Interviewer: Which surface of the target does the binder cover?

Designer: A patch on a peptidyl-prolyl cis-trans isomerase where a helix presents a tryptophan near a phenylalanine on a strand, bordered by loops with acidic and basic side chains. An 86-residue minibinder lays two helices across it. All the structures and outcomes here are computed, judged at the predicted interface rather than measured.

Interviewer: The target's sequence is: MEQYTADGYRVAEPLSEARTTSFRRADEVLAPGKDYRAVLETSKGRIVVDLFQDDAPRTVNNFVFLARHRFYDGVVFHRVLEDFMAQTGDPTGTGRGGPGYTFGDETDNGRRHDGKGVLSMANAGPDTNGSQFFITFTATPWLDGKHTVFGRVLEGEAVLDALQRVDPSRGARVQPDTLERVYILESL

The starting binder is: MSEEERQKIIKHMKKLFENRANKLKEAIKTEPKEEANEKIKIGQGGLISMVEQAYSNGVITKKDMENLILEVKEKALKLFIMLAKK

Predicted complex (target, then binder):
């Protein structure tokens, strides 16, 4: 983690001593004028991501809030589809769970699913964002305007390639990989 | 969505199908038969799910979805035949 201090970031302190997986709403946790990144510690290695706090402020605030409450600790990559994307962020691991609330889309911001390593929100239709998100393995332009893009991978594309492929719709009986911890980096 | 935009998305998906098929041909050559068989199944499922989501999002028509799924199944069948000859 000290390497991020040299890059002009600090690790934001946790907001909870214990993992919390249900909330009434996301509190506002982004500081004005700061840039945010995240370190996703997975069972296959580390992924570092940039967060688009200016283009998707509510979505990034939600992600940072949940991460700092250790919400993502130990959740599985429950749906990882070859040539498509890896989905995670459901504390139940079923694909139907969330944080106890939903919030609106931020899709009118010029961000697109234009390559590998795009972070975007999973949903069940318009304005149903909760905690689940995915990381693309390829451009997915059919998702543009339907899913909020809120970040991009900076480091760790090889980790995406190593994630265990899991298709729950096809009766997969494999051990999913896990998102073990998310650390938030805030600019100094 | 215009018909031209829809056709561009369909062409993009077909390129993904071809890329996956090429990777699976390599797996057939280099991996145990049972592992290659599982990869063909997983790849087919993932591509079908991708196509179904595009239809569900209103990006492609039902006819487009049916044609694309048929293409995925045809490519998978060719790979299973190739694997059986290994």
């Amino acid at each position: 983690m000290e390497q991020y201090t040299a890059d002009g970031y600090r690790v934001a302190e946790p907001l909870s001593e214990a993992r919390t997986t249900s909330f009434r709403r996301a509190d506002e946790v982004l500081a004005p004028g700061k840039d945010y990144r995240a370190v996703l510690e997975t069972s296959k290695g580390r992924i570092v991501v940039d967060l688009f706090q200016d283009d998707a402020p509510r979505t990034v605030n939600n992600f940072v809030f949940l991460a700092r409450h250790r919400f993502y600790d130990g959740v599985v990559f429950h749906r990882v589809l070859e040539d498509f994307m890896a989905q995670t962020g459901d504390p139940t691991g079923t694909g139907r769970g969330g944080p106890g609330y939903t919030f609106g889309d931020e899709t009118d911001n010029g961000r697109r699913h234009d390559g590998k390593g795009v972070l975007s929100m999973a949903n069940a239709g318009p304005d149903t964002n909760g905690s689940q998100f995915f990381i693309t393995f390829t451009a997915t332009p059919w998702l543009d305007g339907k899913h909020t893009v809120f970040g991009r991978v900076l480091e760790g594309e090889a980790v995406l390639d190593a994630l265990q492929r899991v298709d729950p719709s096809r009766g997969a009986r494999v051990q999913p990989d896990t998102l073990e911890r998310v650390y938030i980096l805030e600019s100094l | 969505m215009s018909e031209e935009e829809r056709q561009k998305i369909i062409k993009h998906m077909k390129k993904l199908f071809e890329n996956r098929a090429n990777k699976l041909k390599e797996a057939i050559k280099t991996e145990p038969k049972e592992e290659a068989n599982e990869k063909i199944k997983i790849g087919q499922g993932g591509l079908i799910s991708m196509v179904e989501q595009a239809y569900s999002n209103g990006v492609i028509t039902k006819k487009d979805m049916e044609n694309l799924i048929l293409e995925v199944k045809e490519k998978a069948l060719k790979l299973f035949i190739m694997l059986a000859k290994k």

How do they fit together?

Designer: The binder's I9, H12, M13 and L16 on helix 1, M50 and A54 on helix 2, and V59 in a loop surround the target's W142. Binder R20 and K23 form salt bridges with an acidic loop.

Interviewer: How does a candidate with the swaps H12N and A54L fare?

Designer: It scores far below the start. Binder H12 originally hydrogen-bonds to the backbone of target A139 and rests against P141 and W142, while binder A54 also meets W142. The candidate has no reliable predicted placement, and neither swap can be blamed alone.

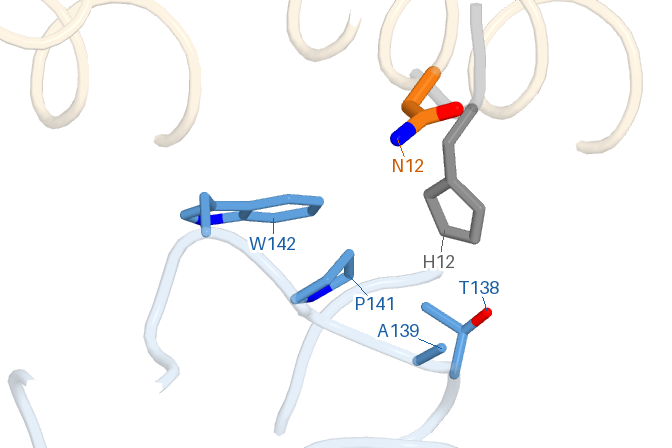
H12N is shown with the old side chain gray, the new one orange, and target T138, A139, P141 and W142 blue. Dashes in these pictures mark polar contacts in a single prediction; only those that persist from model to model count as bonds in the text.

Interviewer: What about M13K?

Designer: Predicted binding is much weaker. Methionine lies against target W142, and a charge plausibly suits that greasy spot poorly, though lysine's own contacts are uncertain.

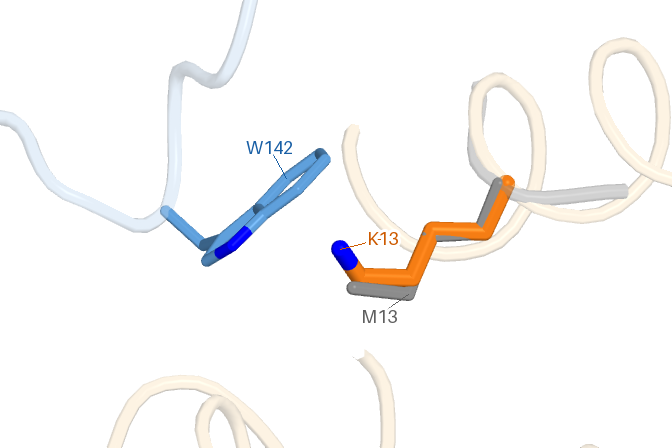
M13K is shown by target W142, with the variant laid onto the earlier design's pose.

Interviewer: And M13Y?

Designer: It also underperforms heavily in silico, with no dependable binding geometry. A rigid ring may not fit against target W142 where flexible methionine does.

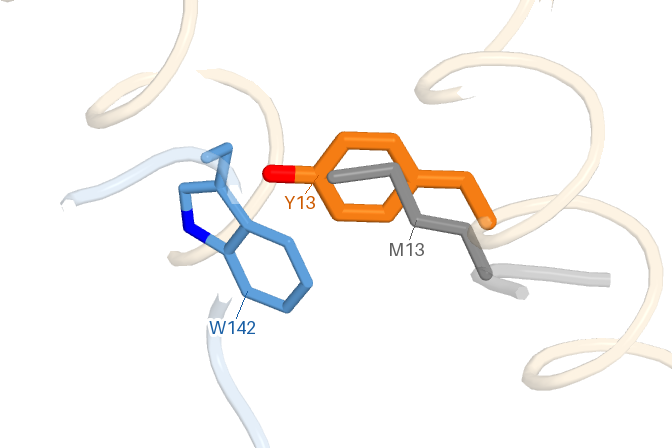
M13Y appears beside target W142.

Interviewer: What does I9Y do?

Designer: Predicted affinity is far lower. Isoleucine nestles against target P141 and W142. Tyrosine could be too bulky there, but the modelled complex is too uncertain to confirm it.

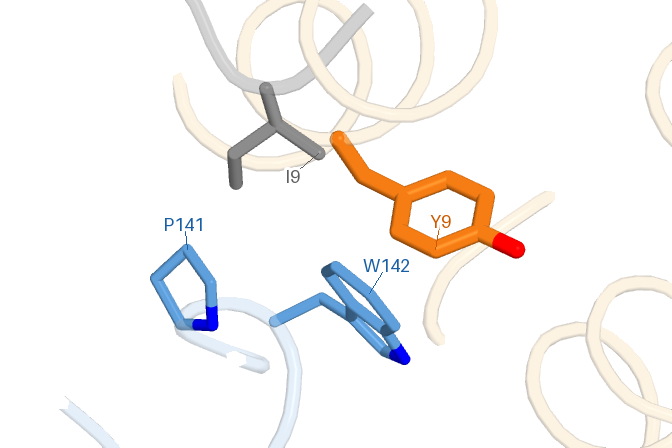
I9Y is drawn with target P141 and W142.

Interviewer: On helix 2, how does M50K do?

Designer: It scores far below the start. Methionine spans target F84 and W142. Lysine cannot be placed with confidence, but burying its charge between aromatic rings would probably be costly.

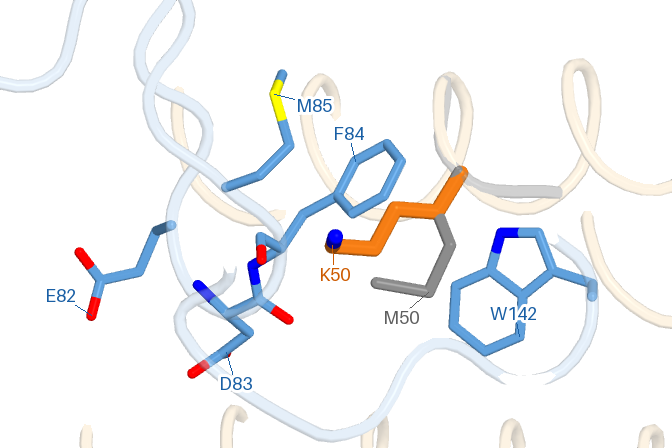
M50K, laid onto the earlier design's pose, is shown near target D83, F84 and W142.

Interviewer: And N57F together with V59L?

Designer: Predicted binding is weaker. Binder N57 leans on target K146 and hydrogen-bonds to it through its own backbone, while binder V59 touches target W142. Larger side chains may crowd this corner, though the new arrangement is unclear and the effects are not separated.

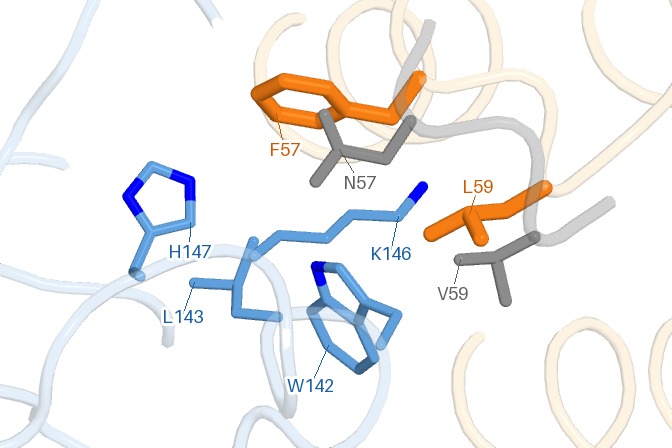
N57F and V59L appear with target W142, L143, K146 and H147.

Interviewer: What happens with H12E?

Designer: It scores about level with the start. Glutamate only grazes target P141, losing histidine's hydrogen bond to A139 and its contact with W142. Those interactions therefore seem dispensable here, though the swap is not kept.

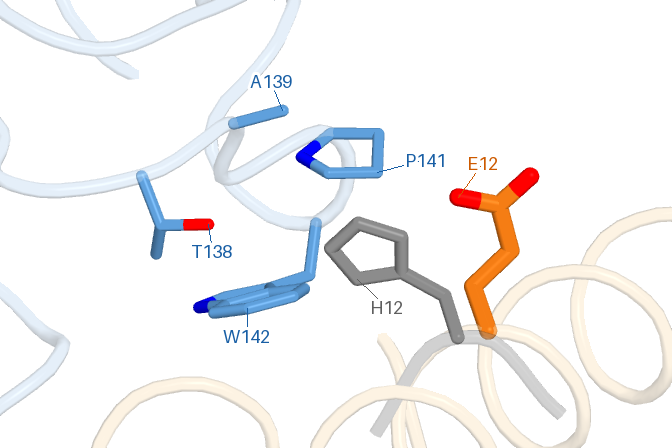
H12E is shown near target T138, A139, P141 and W142.

Interviewer: And the charge reversal R20D?

Designer: Predicted affinity is essentially unchanged. Arginine on helix 1 forms salt bridges with target E82 and D83, whereas aspartate puts a like charge near D83. The contacts don't explain why this is tolerated. R20 stays.

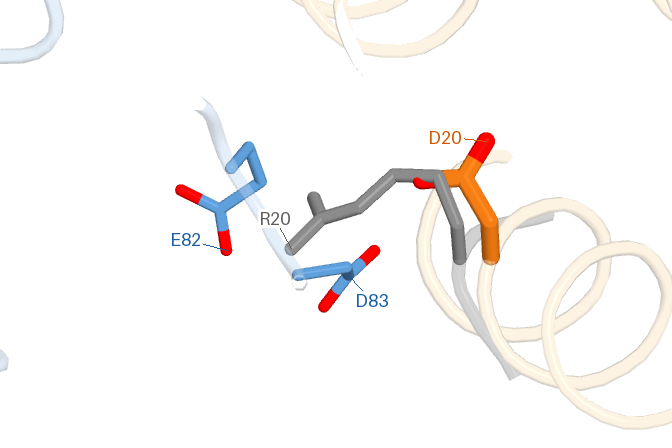
R20D is drawn with target E82 and D83.

Interviewer: How about M13S?

Designer: It underperforms in silico, with no trustworthy placement. Small, polar serine probably cannot replace methionine's packing against target W142.

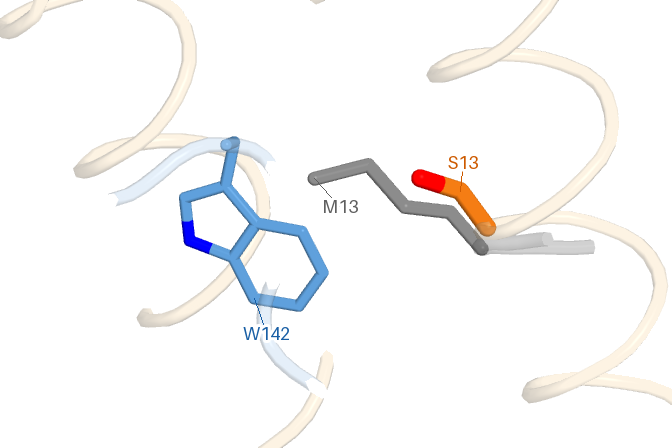
M13S appears next to target W142.

Interviewer: What if M13V comes with G46K?

Designer: Predicted binding is far weaker. Valine may fall short of target W142, and lysine adds bulk on helix 2 where glycine just brushes target L81 and D167. Either could be responsible, and the new contacts are unresolved.

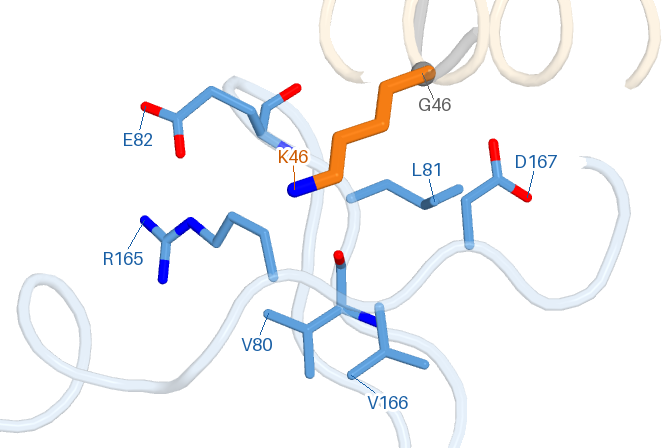
G46K, with the variant laid onto the earlier design's pose, is shown near target L81, E82, R165 and D167.

Interviewer: What does A54Q give?

Designer: A candidate that scores below the start. Alanine's methyl group sits against target W142, possibly leaving little room for glutamine, whose position is uncertain.

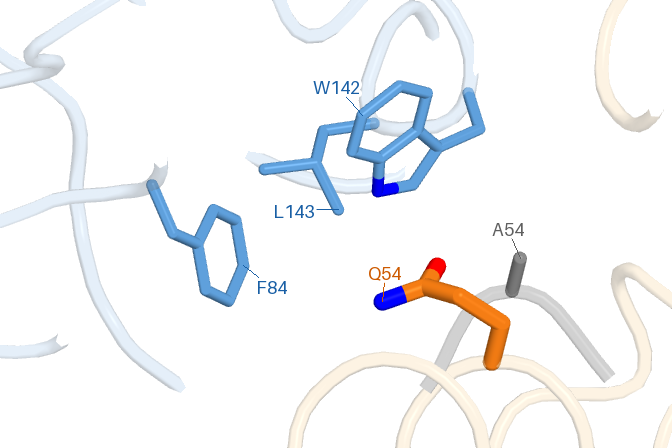
A54Q is drawn with target F84, W142 and L143.

Interviewer: And A54R?

Designer: Predicted affinity is much lower, again without a settled geometry. Arginine brings both length and charge to alanine's place beside target W142. Every candidate that enlarges this residue underperforms, which suggests a tight space.

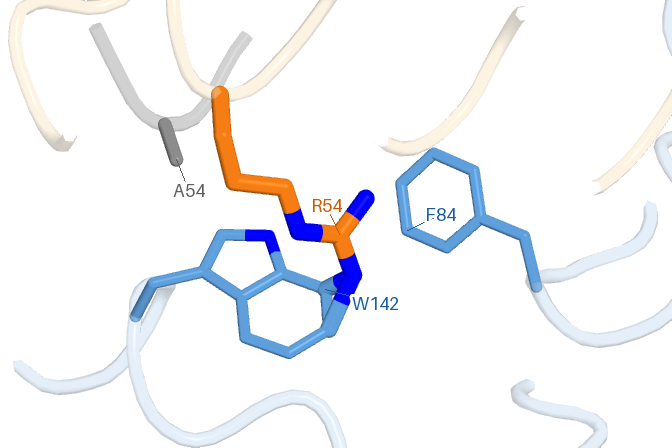
A54R is shown with target F84 and W142.

Interviewer: How does G45E fare?

Designer: It outperforms the start by a wide margin in silico and becomes the best design so far. Glycine on helix 2 hardly reaches target D167 and R170. Glutamate lies against R170 and forms a salt bridge with it, apparently outweighing the like charge of nearby D167. Elsewhere, binder I42, S49 and M50 gain contact with target R165, L81 and D83 respectively, while binder H12 leaves target W142.

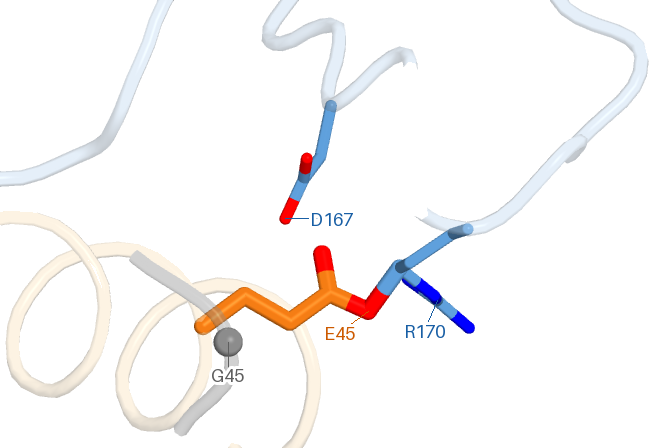
G45E appears with target D167 and R170.

Interviewer: With G45E carried forward, what does N57D do?

Designer: It scores far below the best design so far. In that design, asparagine hydrogen-bonds to the backbone of target W142 and rests on K146. Aspartate instead bonds to K146 through its own backbone. Its side chain cannot donate a hydrogen bond, which may explain the drop. Binder V59 also gains contact with target K146, and binder H12 loses its bond to target A139.

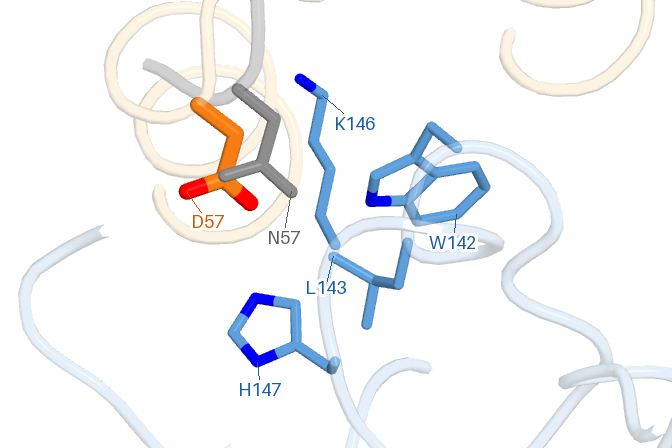
N57D is drawn with target W142, L143, K146 and H147.

Interviewer: What about L47H with Q53H?

Designer: Predicted binding is much stronger, so both join G45E in the best design so far. On helix 2, leucine only skims target E82 and D83, whereas H47 presses against D83 and hydrogen-bonds to it. H53 keeps glutamine's contact with target F84 and adds L143. Histidine's flat, polar ring plausibly suits both sites, though neither swap is isolated.

Binder I48 also gains packing against target R170, and binder E52 a salt bridge with it. Binder H12 returns to target W142, while binder R20 stops packing against target D83.

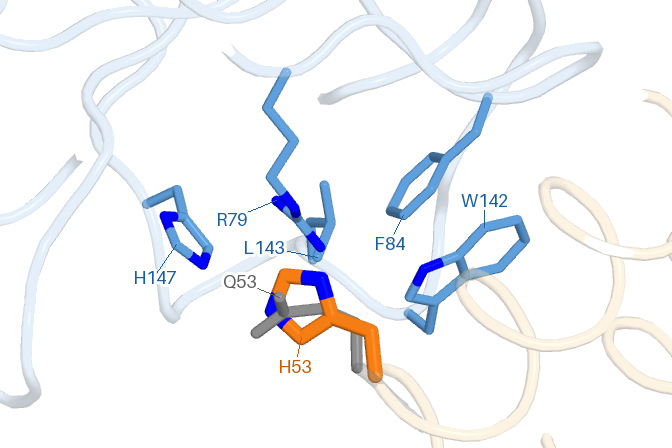
Q53H is shown among target R79, F84, W142, L143 and H147.

Interviewer: And L16H on that background?

Designer: It underperforms sharply in silico. Leucine touches target T138, and histidine keeps that while adding packing and a hydrogen bond with target D83. However, binder R20 loses its salt bridge to D83, binder H12 its bond to target A139, and binder I48 its contact with target R170. The new bond seems to come at the expense of the wider fit.

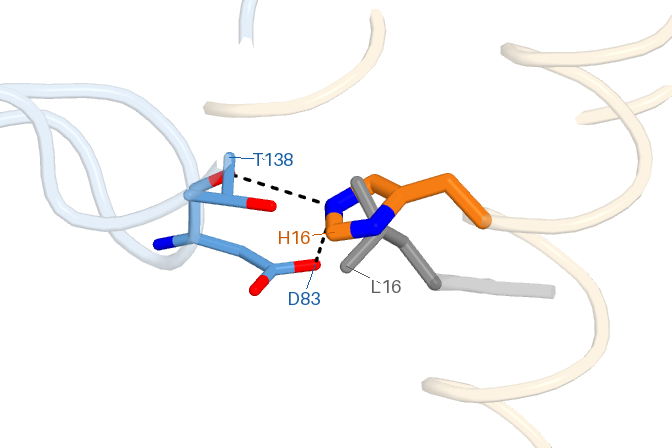
L16H appears with target D83 and T138.

Interviewer: How do E52R and V59L do together?

Designer: Predicted affinity is far lower than for the best design so far. Glutamate's salt bridge to target R170 disappears, and arginine finds no stable partner. Leucine touches target W142 as valine does. Binder S49 gains a hydrogen bond to target R79, but binder I9 and I48 lose target P141 and R170 respectively. The charge reversal is a plausible cause, yet V59L is in another underperforming candidate and may contribute.

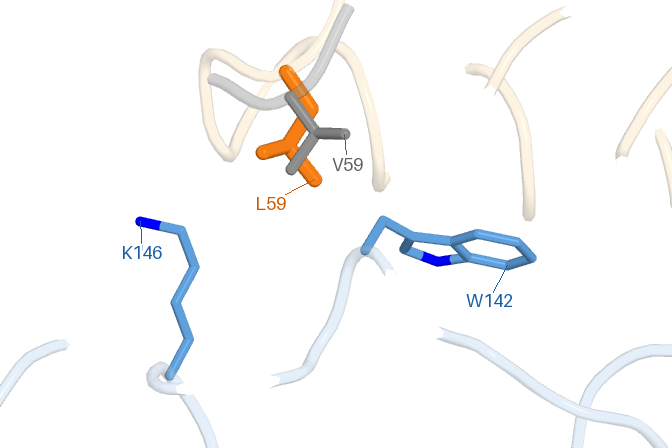
V59L is drawn with target W142 and K146.

Interviewer: Which design is best overall?

Designer: The one carrying G45E, L47H and Q53H, which scores far above the start and has a confidently predicted interface. Its sequence is: MSEEERQKIIKHMKKLFENRANKLKEAIKTEPKEEANEKIKIGQEGHISMVEHAYSNGVITKKDMENLILEVKEKALKLFIMLAKK

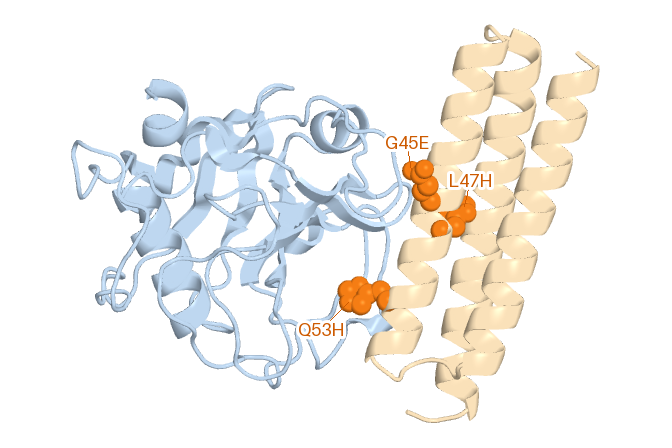
The whole final complex shows the target pale blue and the binder pale orange, with side chains that differ from the start as orange spheres.

Interviewer: So what does this target want from a binder?

Designer: The predictions favor a snug nonpolar cradle for target W142: isoleucine at binder position 9, methionines at 13 and 50, a small alanine at 54, and probably valine at 59. Alongside it, they favor leucine at 16 over histidine, and an asparagine at 57 that can bond to the target's backbone. They disfavor charge or extra bulk in the cradle, and shrinking position 13.

The predicted gains lie along helix 2, with glutamate at 45 facing target R170, probably helped by binder E52, and histidines at 47 and 53, taken together, against target D83, F84 and L143. Binder positions 12 and 20 appear more forgiving, at least in the starting design.